User: The target is a radical SAM protein from Enterocloster clostridioformis.

Target sequence: MDTPKLLSIFDIVHSNMPWMEGISMYARFDDILRKDLQQLKVLMRRGLTHLYIGLESGCNEVLRLMNKGITAQEAEQACLRLRQAGIPFSLNVISGLGGKECSGQHVQDTIAFLNKVQPARVWFMGLRVWPNTSLASMCREGTFTPLSPLERLQEAHDLLSGLELEHCAFADTTVLDKYTFLGQLPDNKYSLLSRMQKLLSQPKDPPVI

Starting binder: SPPALKLKGGVLIISKKHIMLFLDVDPDEELDLEEFVSDDHVYFVVDKNSPNKTKNIKQGDKSVTLTVDKNNHLHIKRH

Predicted starting complex, target first:
Amino acid sequence: MDTPKLLSIFDIVHSNMPWMEGISMYARFDDILRKDLQQLKVLMRRGLTHLYIGLESGCNEVLRLMNKGITAQEAEQACLRLRQAGIPFSLNVISGLGGKECSGQHVQDTIAFLNKVQPARVWFMGLRVWPNTSLASMCREGTFTPLSPLERLQEAHDLLSGLELEHCAFADTTVLDKYTFLGQLPDNKYSLLSRMQKLLSQPKDPPVI
Amino acid sequence: SPPALKLKGGVLIISKKHIMLFLDVDPDEELDLEEFVSDDHVYFVVDKNSPNKTKNIKQGDKSVTLTVDKNNHLHIKRH
């Protein structure tokens, strides 16, 4: 959506709801890259207070396999431009997105990415394989091996363990949509890791649906 | 009359002091709205079946009407 249209939308919101203190939006990295720093600063000054962006993975091989249409380097460029504009952003990460085949690279490259761009919020989500998708076909063909729910939690634990984020809200909903881990980084990092580790060491009591 | 929002689809999530805009997305395919919804949030979905849809939103003594016209344009009006 072009910048004049966004500003028109912001004007309608502010004129009709003047008690609103902020506007937040979902965004894609390619939309961000089409805007220069000045356009982003205008949006920020006109009321844009937060962007929610699907990163998915910091690993180029995983991004390519999932046809995300963007590289980690382009995603990094977009995030650094948002930081220069003073626009806080949230990044979603999908635990299990690399499968068993790429789990190690997914973890290492995503840690490095997040530590570099320093988001204001990070949300770890569990992989969902929808019918009639390329990922579903890869599973049937044996070229992608999904992580189990506990393996996704182990991956999320390892991701969090490597994060060195300042002033970052953390959310994890990786395991069976039943367990939620919420906190602030860095303050709650080790208490969150301890809670994850306790769940990982309970093999006889499967999570409740 | 005030300008209208031309939307192909999307969701507005309205809390007491913040509005969240999901513009030009299909909410059934792309969003886990459970992360963004609580008891105090009001949300308004705009899709191809929304023409003539109206919703009144009250937040204390503040009142706003959301209307989708025949051209699938969203109007936001304060009372």
């Amino acid at each position: 959506m072009d910048t004049p249209k966004l500003l028109s939308i912001f004007d309608i919101v502010h004129s009709n709801m003047p008690w609103m203190e902020g506007i937040s939006m979902y965004a894609r990295f390619d939309d961000i890259l089409r805007k220069d720093l000045q356009q982003l600063k205008v949006l920020m000054r006109r009321g844009l207070t937060h962007l929610y962006i699907g990163l998915e993975s910091g690993c180029n091989e995983v991004l390519r396999l999932m046809n995300k249409g963007i590289t980690a380097q382009e995603a990094e460029q977009a995030c650094l431009r948002l930081r220069q504009a003073g626009i806080p952003f949230s990044l979603n990460v999908i635990s299990g997105l690399g499968g068993k085949e790429c789990s190690g690279q997914h973890v290492q490259d995503t840690i490095a990415f997040l530590n570099k761009v320093q988001p204001a919020r990070v949300w770890f989500m569990g992989l969902r394989v929808w019918p009639n998708t390329s990922l579903a076909s890869m599973c049937r063909e044996g070229t992608f091996t999904p992580l189990s729910p506990l393996e996704r939690l182990q991956e999320a634990h390892d991701l969090l363990s490597g994060l060195e984020l300042e002033h970052c809200a953390f959310a994890d909903t990786t395991v069976l949509d039943k367990y939620t881990f919420l906190g602030q980084l860095p303050d709650n990092k080790y208490s969150l890791l301890s809670r994850m580790q306790k769940l990982l060491s309970q093999p006889k009591d499967p999570p409740v649906i | 009359s005030p300008p209208a929002l031309k939307l192909k689809g999307g969701v507005l999530i309205i809390s007491k002091k913040h509005i969240m805009l999901f513009l030009d997305v299909d909410p059934d395919e792309e969003l886990d709205l459970e992360e963004f919804v609580s008891d105090d949030h009001v949300y308004f979905v705009v899709d191809k079946n929304s023409p003539n849809k109206t919703k009144n939103i009250k937040q204390g003594d503040k009142s706003v009407t959301l209307t989708v016209d025949k051209n699938n344009h969203l109007h936001i009006k304060r009372h």

Model: All structures and outcomes here are a model's predictions, untested by experiment.

User: What does I19Y/F22W/V64Y do to the binder?

Model: It makes binding much less likely, by the model, with no reliable pose. In the starting design, the current parent, strand residue Ile19 packs against target Val13 and Ile23, Phe22 against target Tyr26, and Val64 against target Met17 and Trp19. Larger rings may crowd these sites.

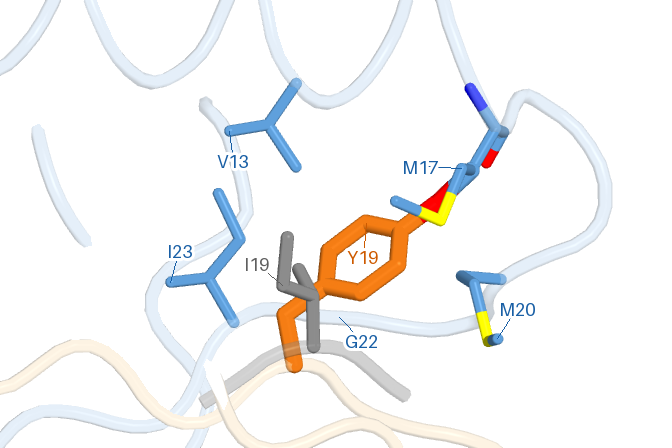
I19Y near target Val13, Met17 and Ile23, with the old side chain gray, the new orange and target residues blue. Each close-up shows one of several predicted models, with close polar atoms joined by dashes; only those that persist from model to model count as bonds in the text.

User: And Q59K/R78S?

Model: The predicted chance of binding is about unchanged, so the parent stays. Lys59 trades a hydrogen bond to target Trp19 for packing. Ser78 loses arginine's contact with target Pro18 and Trp19 but adds a hydrogen bond to target Asn16, which may compensate.

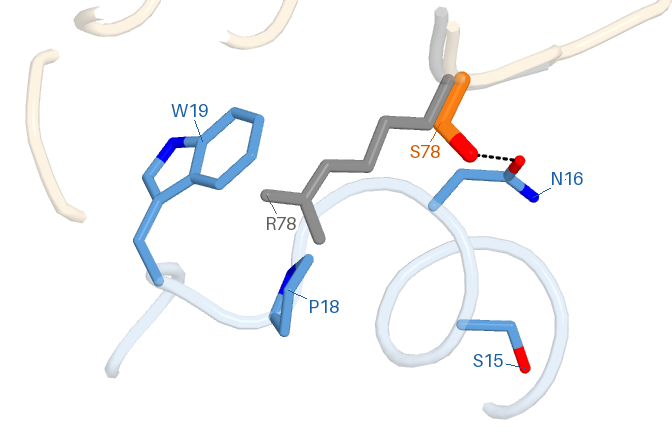
R78S beside target Asn16, Pro18 and Trp19.

User: How does K17R/I19W/L21V fare?

Model: The model finds it far less likely to bind and cannot place it confidently. Arginine keeps the charge that Lys17 offers target Glu21, so I suspect the strand changes. Ile19 and Leu21 both pack on target Ile23 while their backbones pair with the target's strand, and reshaping them could disturb that pairing.

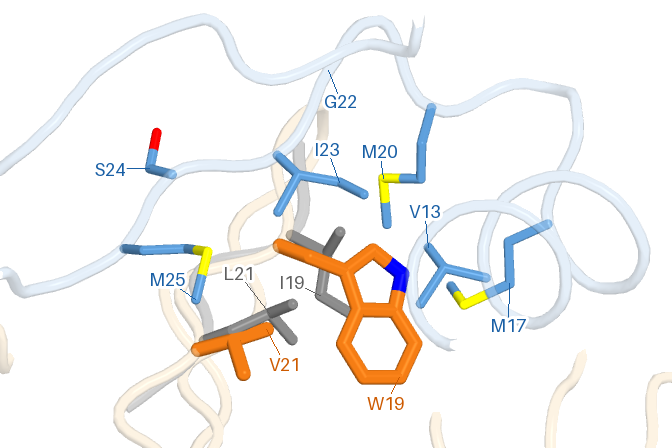
I19W and L21V around target Gly22, Ile23 and Ser24.

User: What about I19A/F22M?

Model: Binding becomes less likely in the prediction, and the pose is uncertain. Alanine removes most of the side chain touching target Val13 and Ile23, while flexible methionine replaces the ring against target Tyr26. Either could loosen the packing.

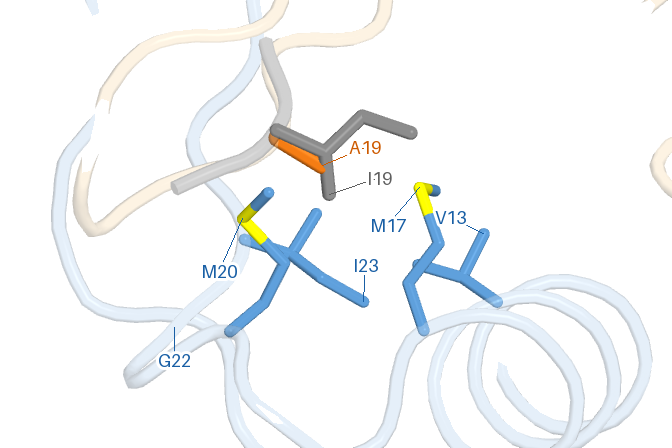
I19A near target Val13 and Ile23.

User: What happens with M20K/R78F?

Model: This is less likely to bind, by the model, and has no dependable pose. Lysine brings a charge where Met20 packs on target Tyr52. Phenylalanine puts a rigid ring where Arg78 lies along target Asn16, Pro18 and Trp19. Their effects cannot be separated.

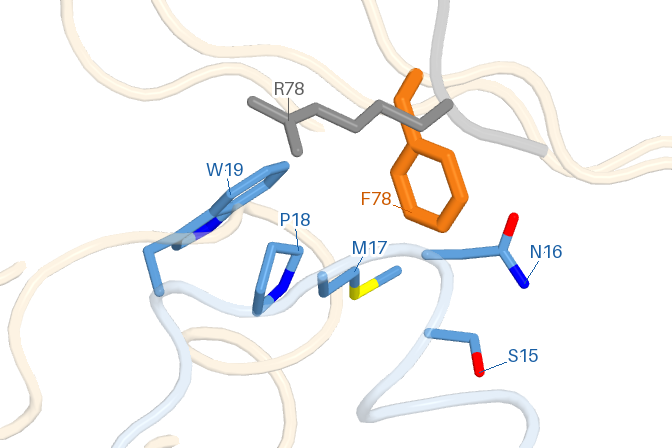
R78F overlaid on the parent's pose, near target Asn16 and Trp19.

User: And L21A/R78L?

Model: Predicted binding is far less likely, with no settled pose. Ala21 probably leaves a gap where leucine meets target Ile23. Leu78 also removes a polar side chain beside target Asn16, so the loss may be shared.

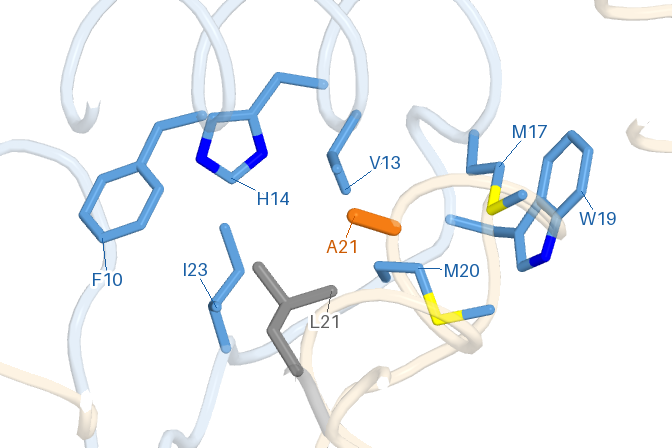
L21A overlaid on the parent's pose, near target Val13 and Ile23.

User: What does L23Y/K62R give?

Model: A design the model considers less likely to bind and cannot position reliably. Leu23 sits against target Met1 and Met25, a greasy patch that may not suit tyrosine's bulk and hydroxyl. Arg62 keeps the charge beside target Trp19 and looks the milder change.

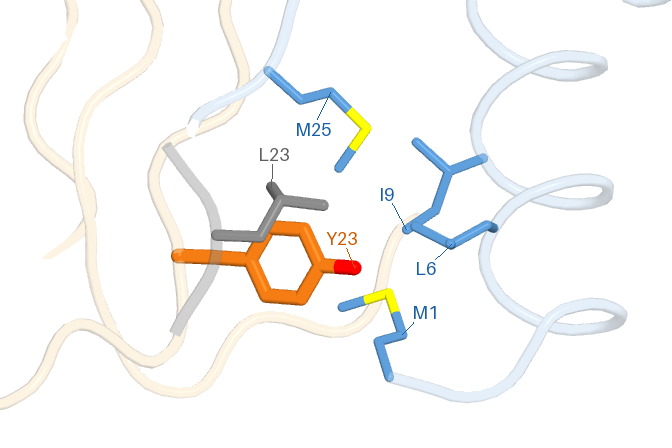
L23Y overlaid on the parent's pose, near target Met1 and Met25.

User: How about L23F/L66Y/I76R?

Model: The modelled chance of binding drops sharply, and no clear pose emerges. Position 23 again receives a ring, and Leu66, which only grazes target Met17, grows larger. Arg76 puts a charge where isoleucine packs on target Ile12, Asn16 and Met17, plausibly a costly burial.

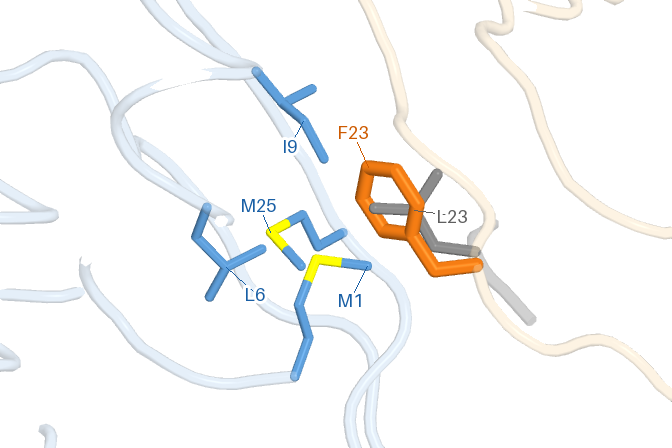
L23F near target Met1, Ile9 and Met25.

User: What does the step P3D/K17R do?

Model: It is more likely to bind, by the model, and becomes the parent. Loop residue Arg17 keeps the salt bridge to target Glu21 and adds a backbone hydrogen bond to target Gly22, possibly securing the start of the paired strand. Asp3 only brushes target Ile12, where proline packed. Binder Ile19 also shifts its contact from target Val13 to Met20.

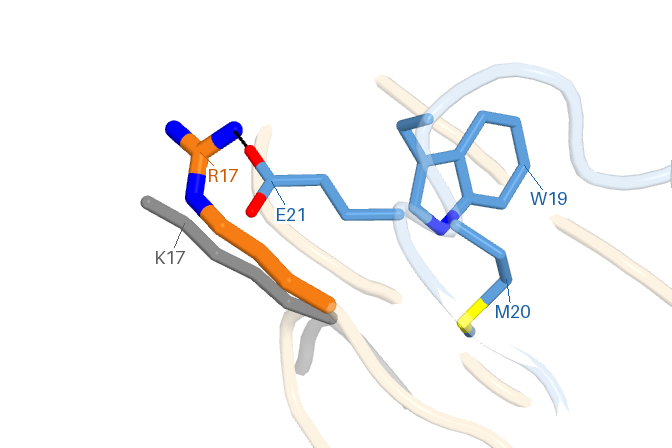
K17R beside target Glu21.

User: And D3P/I19V?

Model: The model makes binding less likely. Pro3 regains target Ile12. Val19 keeps the backbone pairing and touches target Val13 and Met17, but loses target Ile23, while binder Leu23 loses target Ile9. Isoleucine's extra carbon may help seat the strand.

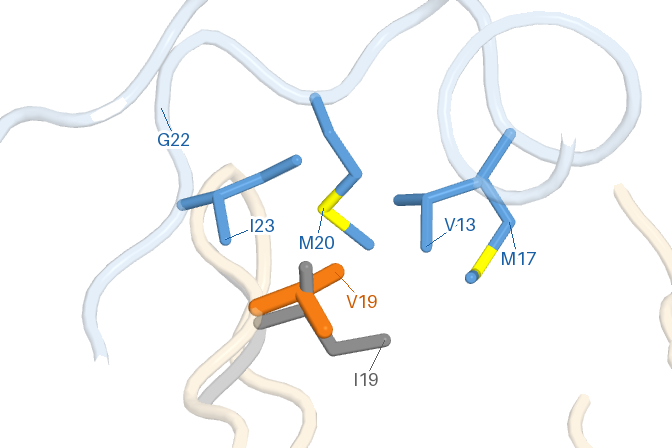
I19V among target Val13, Met17, Met20 and Ile23.

User: What comes of L5I/Q59L?

Model: Binding is predicted to be more likely, and both changes carry forward. Ile5 packs on the target's helical Ile9 and Ile12, as leucine did. Leu59 gives up the hydrogen bond to target Trp19 and lies loosely by that hydrophobic loop. Binder Glu35 gains contact with target Arg121. These shifts do not clearly explain the gain.

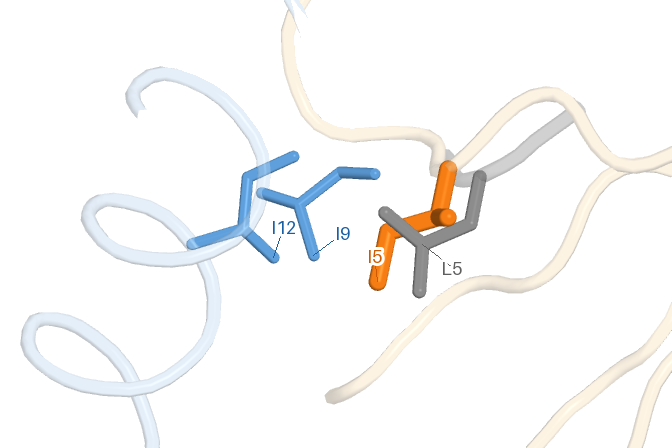
L5I against target Ile9 and Ile12.

User: What about R17V/K62I?

Model: It is less likely to bind than the parent, the model says. Val17 keeps backbone bonding to target Glu21 but cannot form the salt bridge, a plausible cause. Ile62 still packs on target Trp19, though binder Arg78 loses target Pro18.

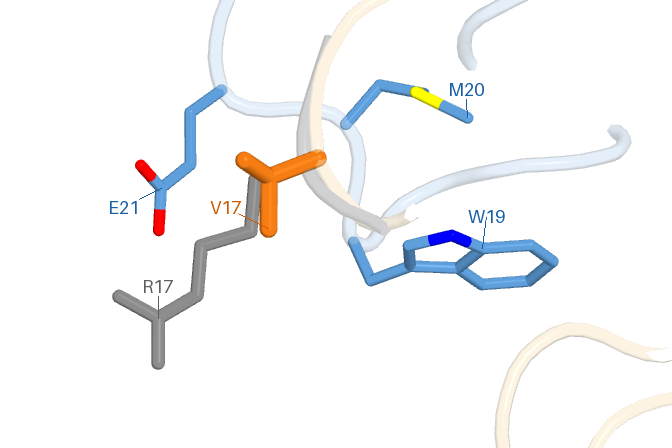
R17V beside target Glu21.

User: And K16Y/L21Y/L23I?

Model: By the model, binding is much less likely, with no trustworthy pose. Lys16 bonds to target Trp19 through its backbone, which tyrosine could also do. More suspect are a ring at 21, against target Ile23, and altered branching at 23, against target Met1, Ile9 and Met25.

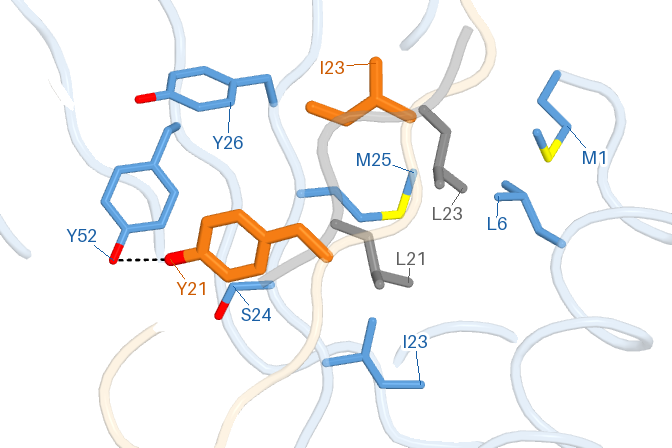
L21Y and L23I near target Met1, Ile23 and Met25.

User: How does L7T/E30D/L74V do?

Model: The model rates it more likely to bind, making it the new parent. None of these positions touches the target steadily, before or after, so the effect is presumably indirect. Binder Leu21 and Phe22 take over target Met25 from Leu23. Binder Met20 loses target Tyr52, and Leu21 its backbone bond to target Tyr26. Why this trade helps is unclear.

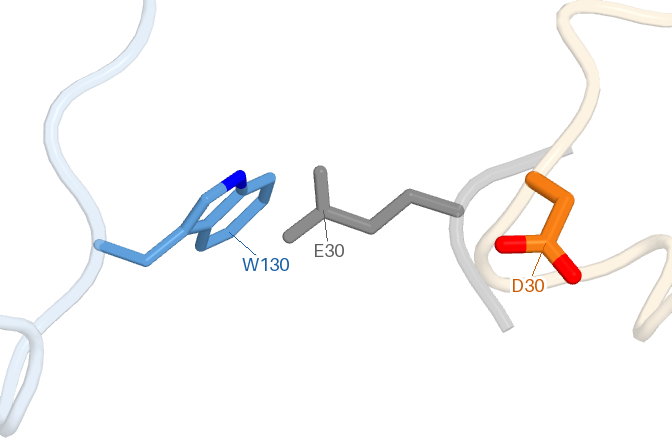
E30D with target Trp130.

User: What does D24G/E35Q change?

Model: It becomes far less likely to bind in the model, which finds no convincing pose. Asp24 barely reaches target Met1, but glycine could loosen the loop following the paired strand. Gln35 removes a charge where glutamate packs on target Trp123. The contacts alone do not explain so large a loss.

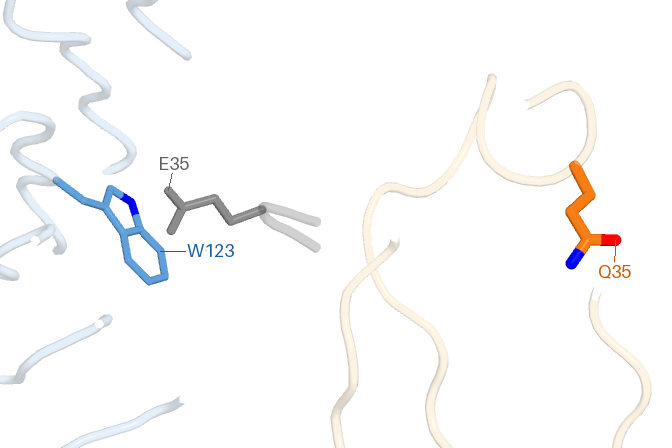
E35Q overlaid on the parent's pose, beside target Trp123.

User: And D3P/K16D?

Model: It is about as likely to bind, by the model, and is not kept. Pro3 again packs on target Ile12. Asp16 retains the hydrogen bond to target Trp19 despite the reversed charge, as fits a bond made by the backbone.

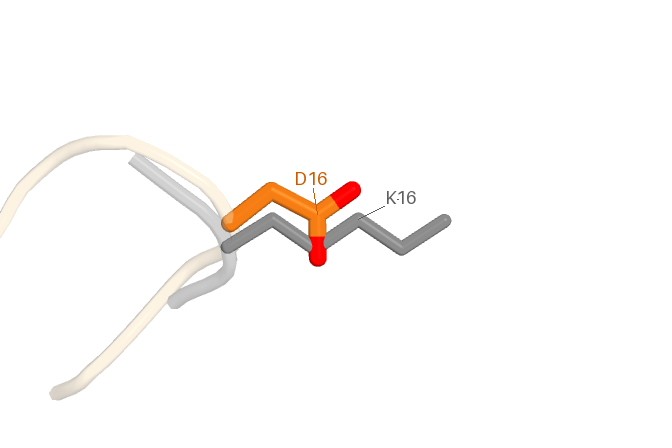
K16D, with no target residue close enough to draw.

User: What about I14K/R17N/V25A?

Model: The prediction has it much less likely to bind. Lys14 gains a hydrogen bond to target Tyr52, but Asn17 loses the salt bridge to target Glu21 and the backbone bond to target Gly22. Ala25 loses a faint contact with target Tyr26, and binder Phe22 leaves target Met25 and Tyr52. The lost charge pair may contribute, as with Val17.

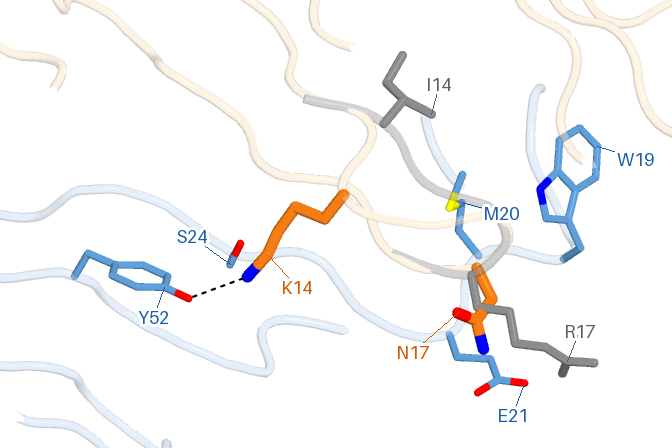
R17N and I14K near target Glu21 and Tyr52.

User: Which design is best, and what does this target want?

Model: The best carries P3D/L5I/L7T/K17R/E30D/Q59L/L74V and is predicted to be far more likely to bind than the start.

Its sequence: SPDAIKTKGGVLIISKRHIMLFLDVDPDEDLDLEEFVSDDHVYFVVDKNSPNKTKNIKLGDKSVTLTVDKNNHVHIKRH

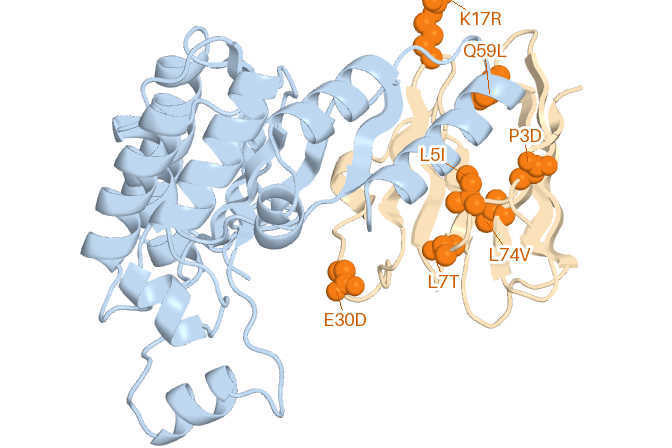
The whole complex, target pale blue and binder pale orange, with side chains changed from the start as orange spheres.

Changes always came in groups, so individual preferences are inferences. The predictions favor a binder strand paired with target Gly22 to Ser24, preceded by a positive side chain, here Arg17, for target Glu21. Along it they favor medium aliphatic side chains, with Ile19 and Leu21 on target Ile23 and Leu23 on target Met1 and Ile9. The ring of Phe22 covers target Met25, Tyr26 and Tyr52.

Around the strand, the favored design keeps hydrophobic Ile5, Val64 and Ile76 against the target's helix and its Met17 and Trp19 loop, with Glu35 by target Trp123. Positions 3 and 16 appear tolerant. The predictions argue against rings at 19, 21 or 23, shrinking 19 or 21, losing the charge at 17, and possibly placing one at 76.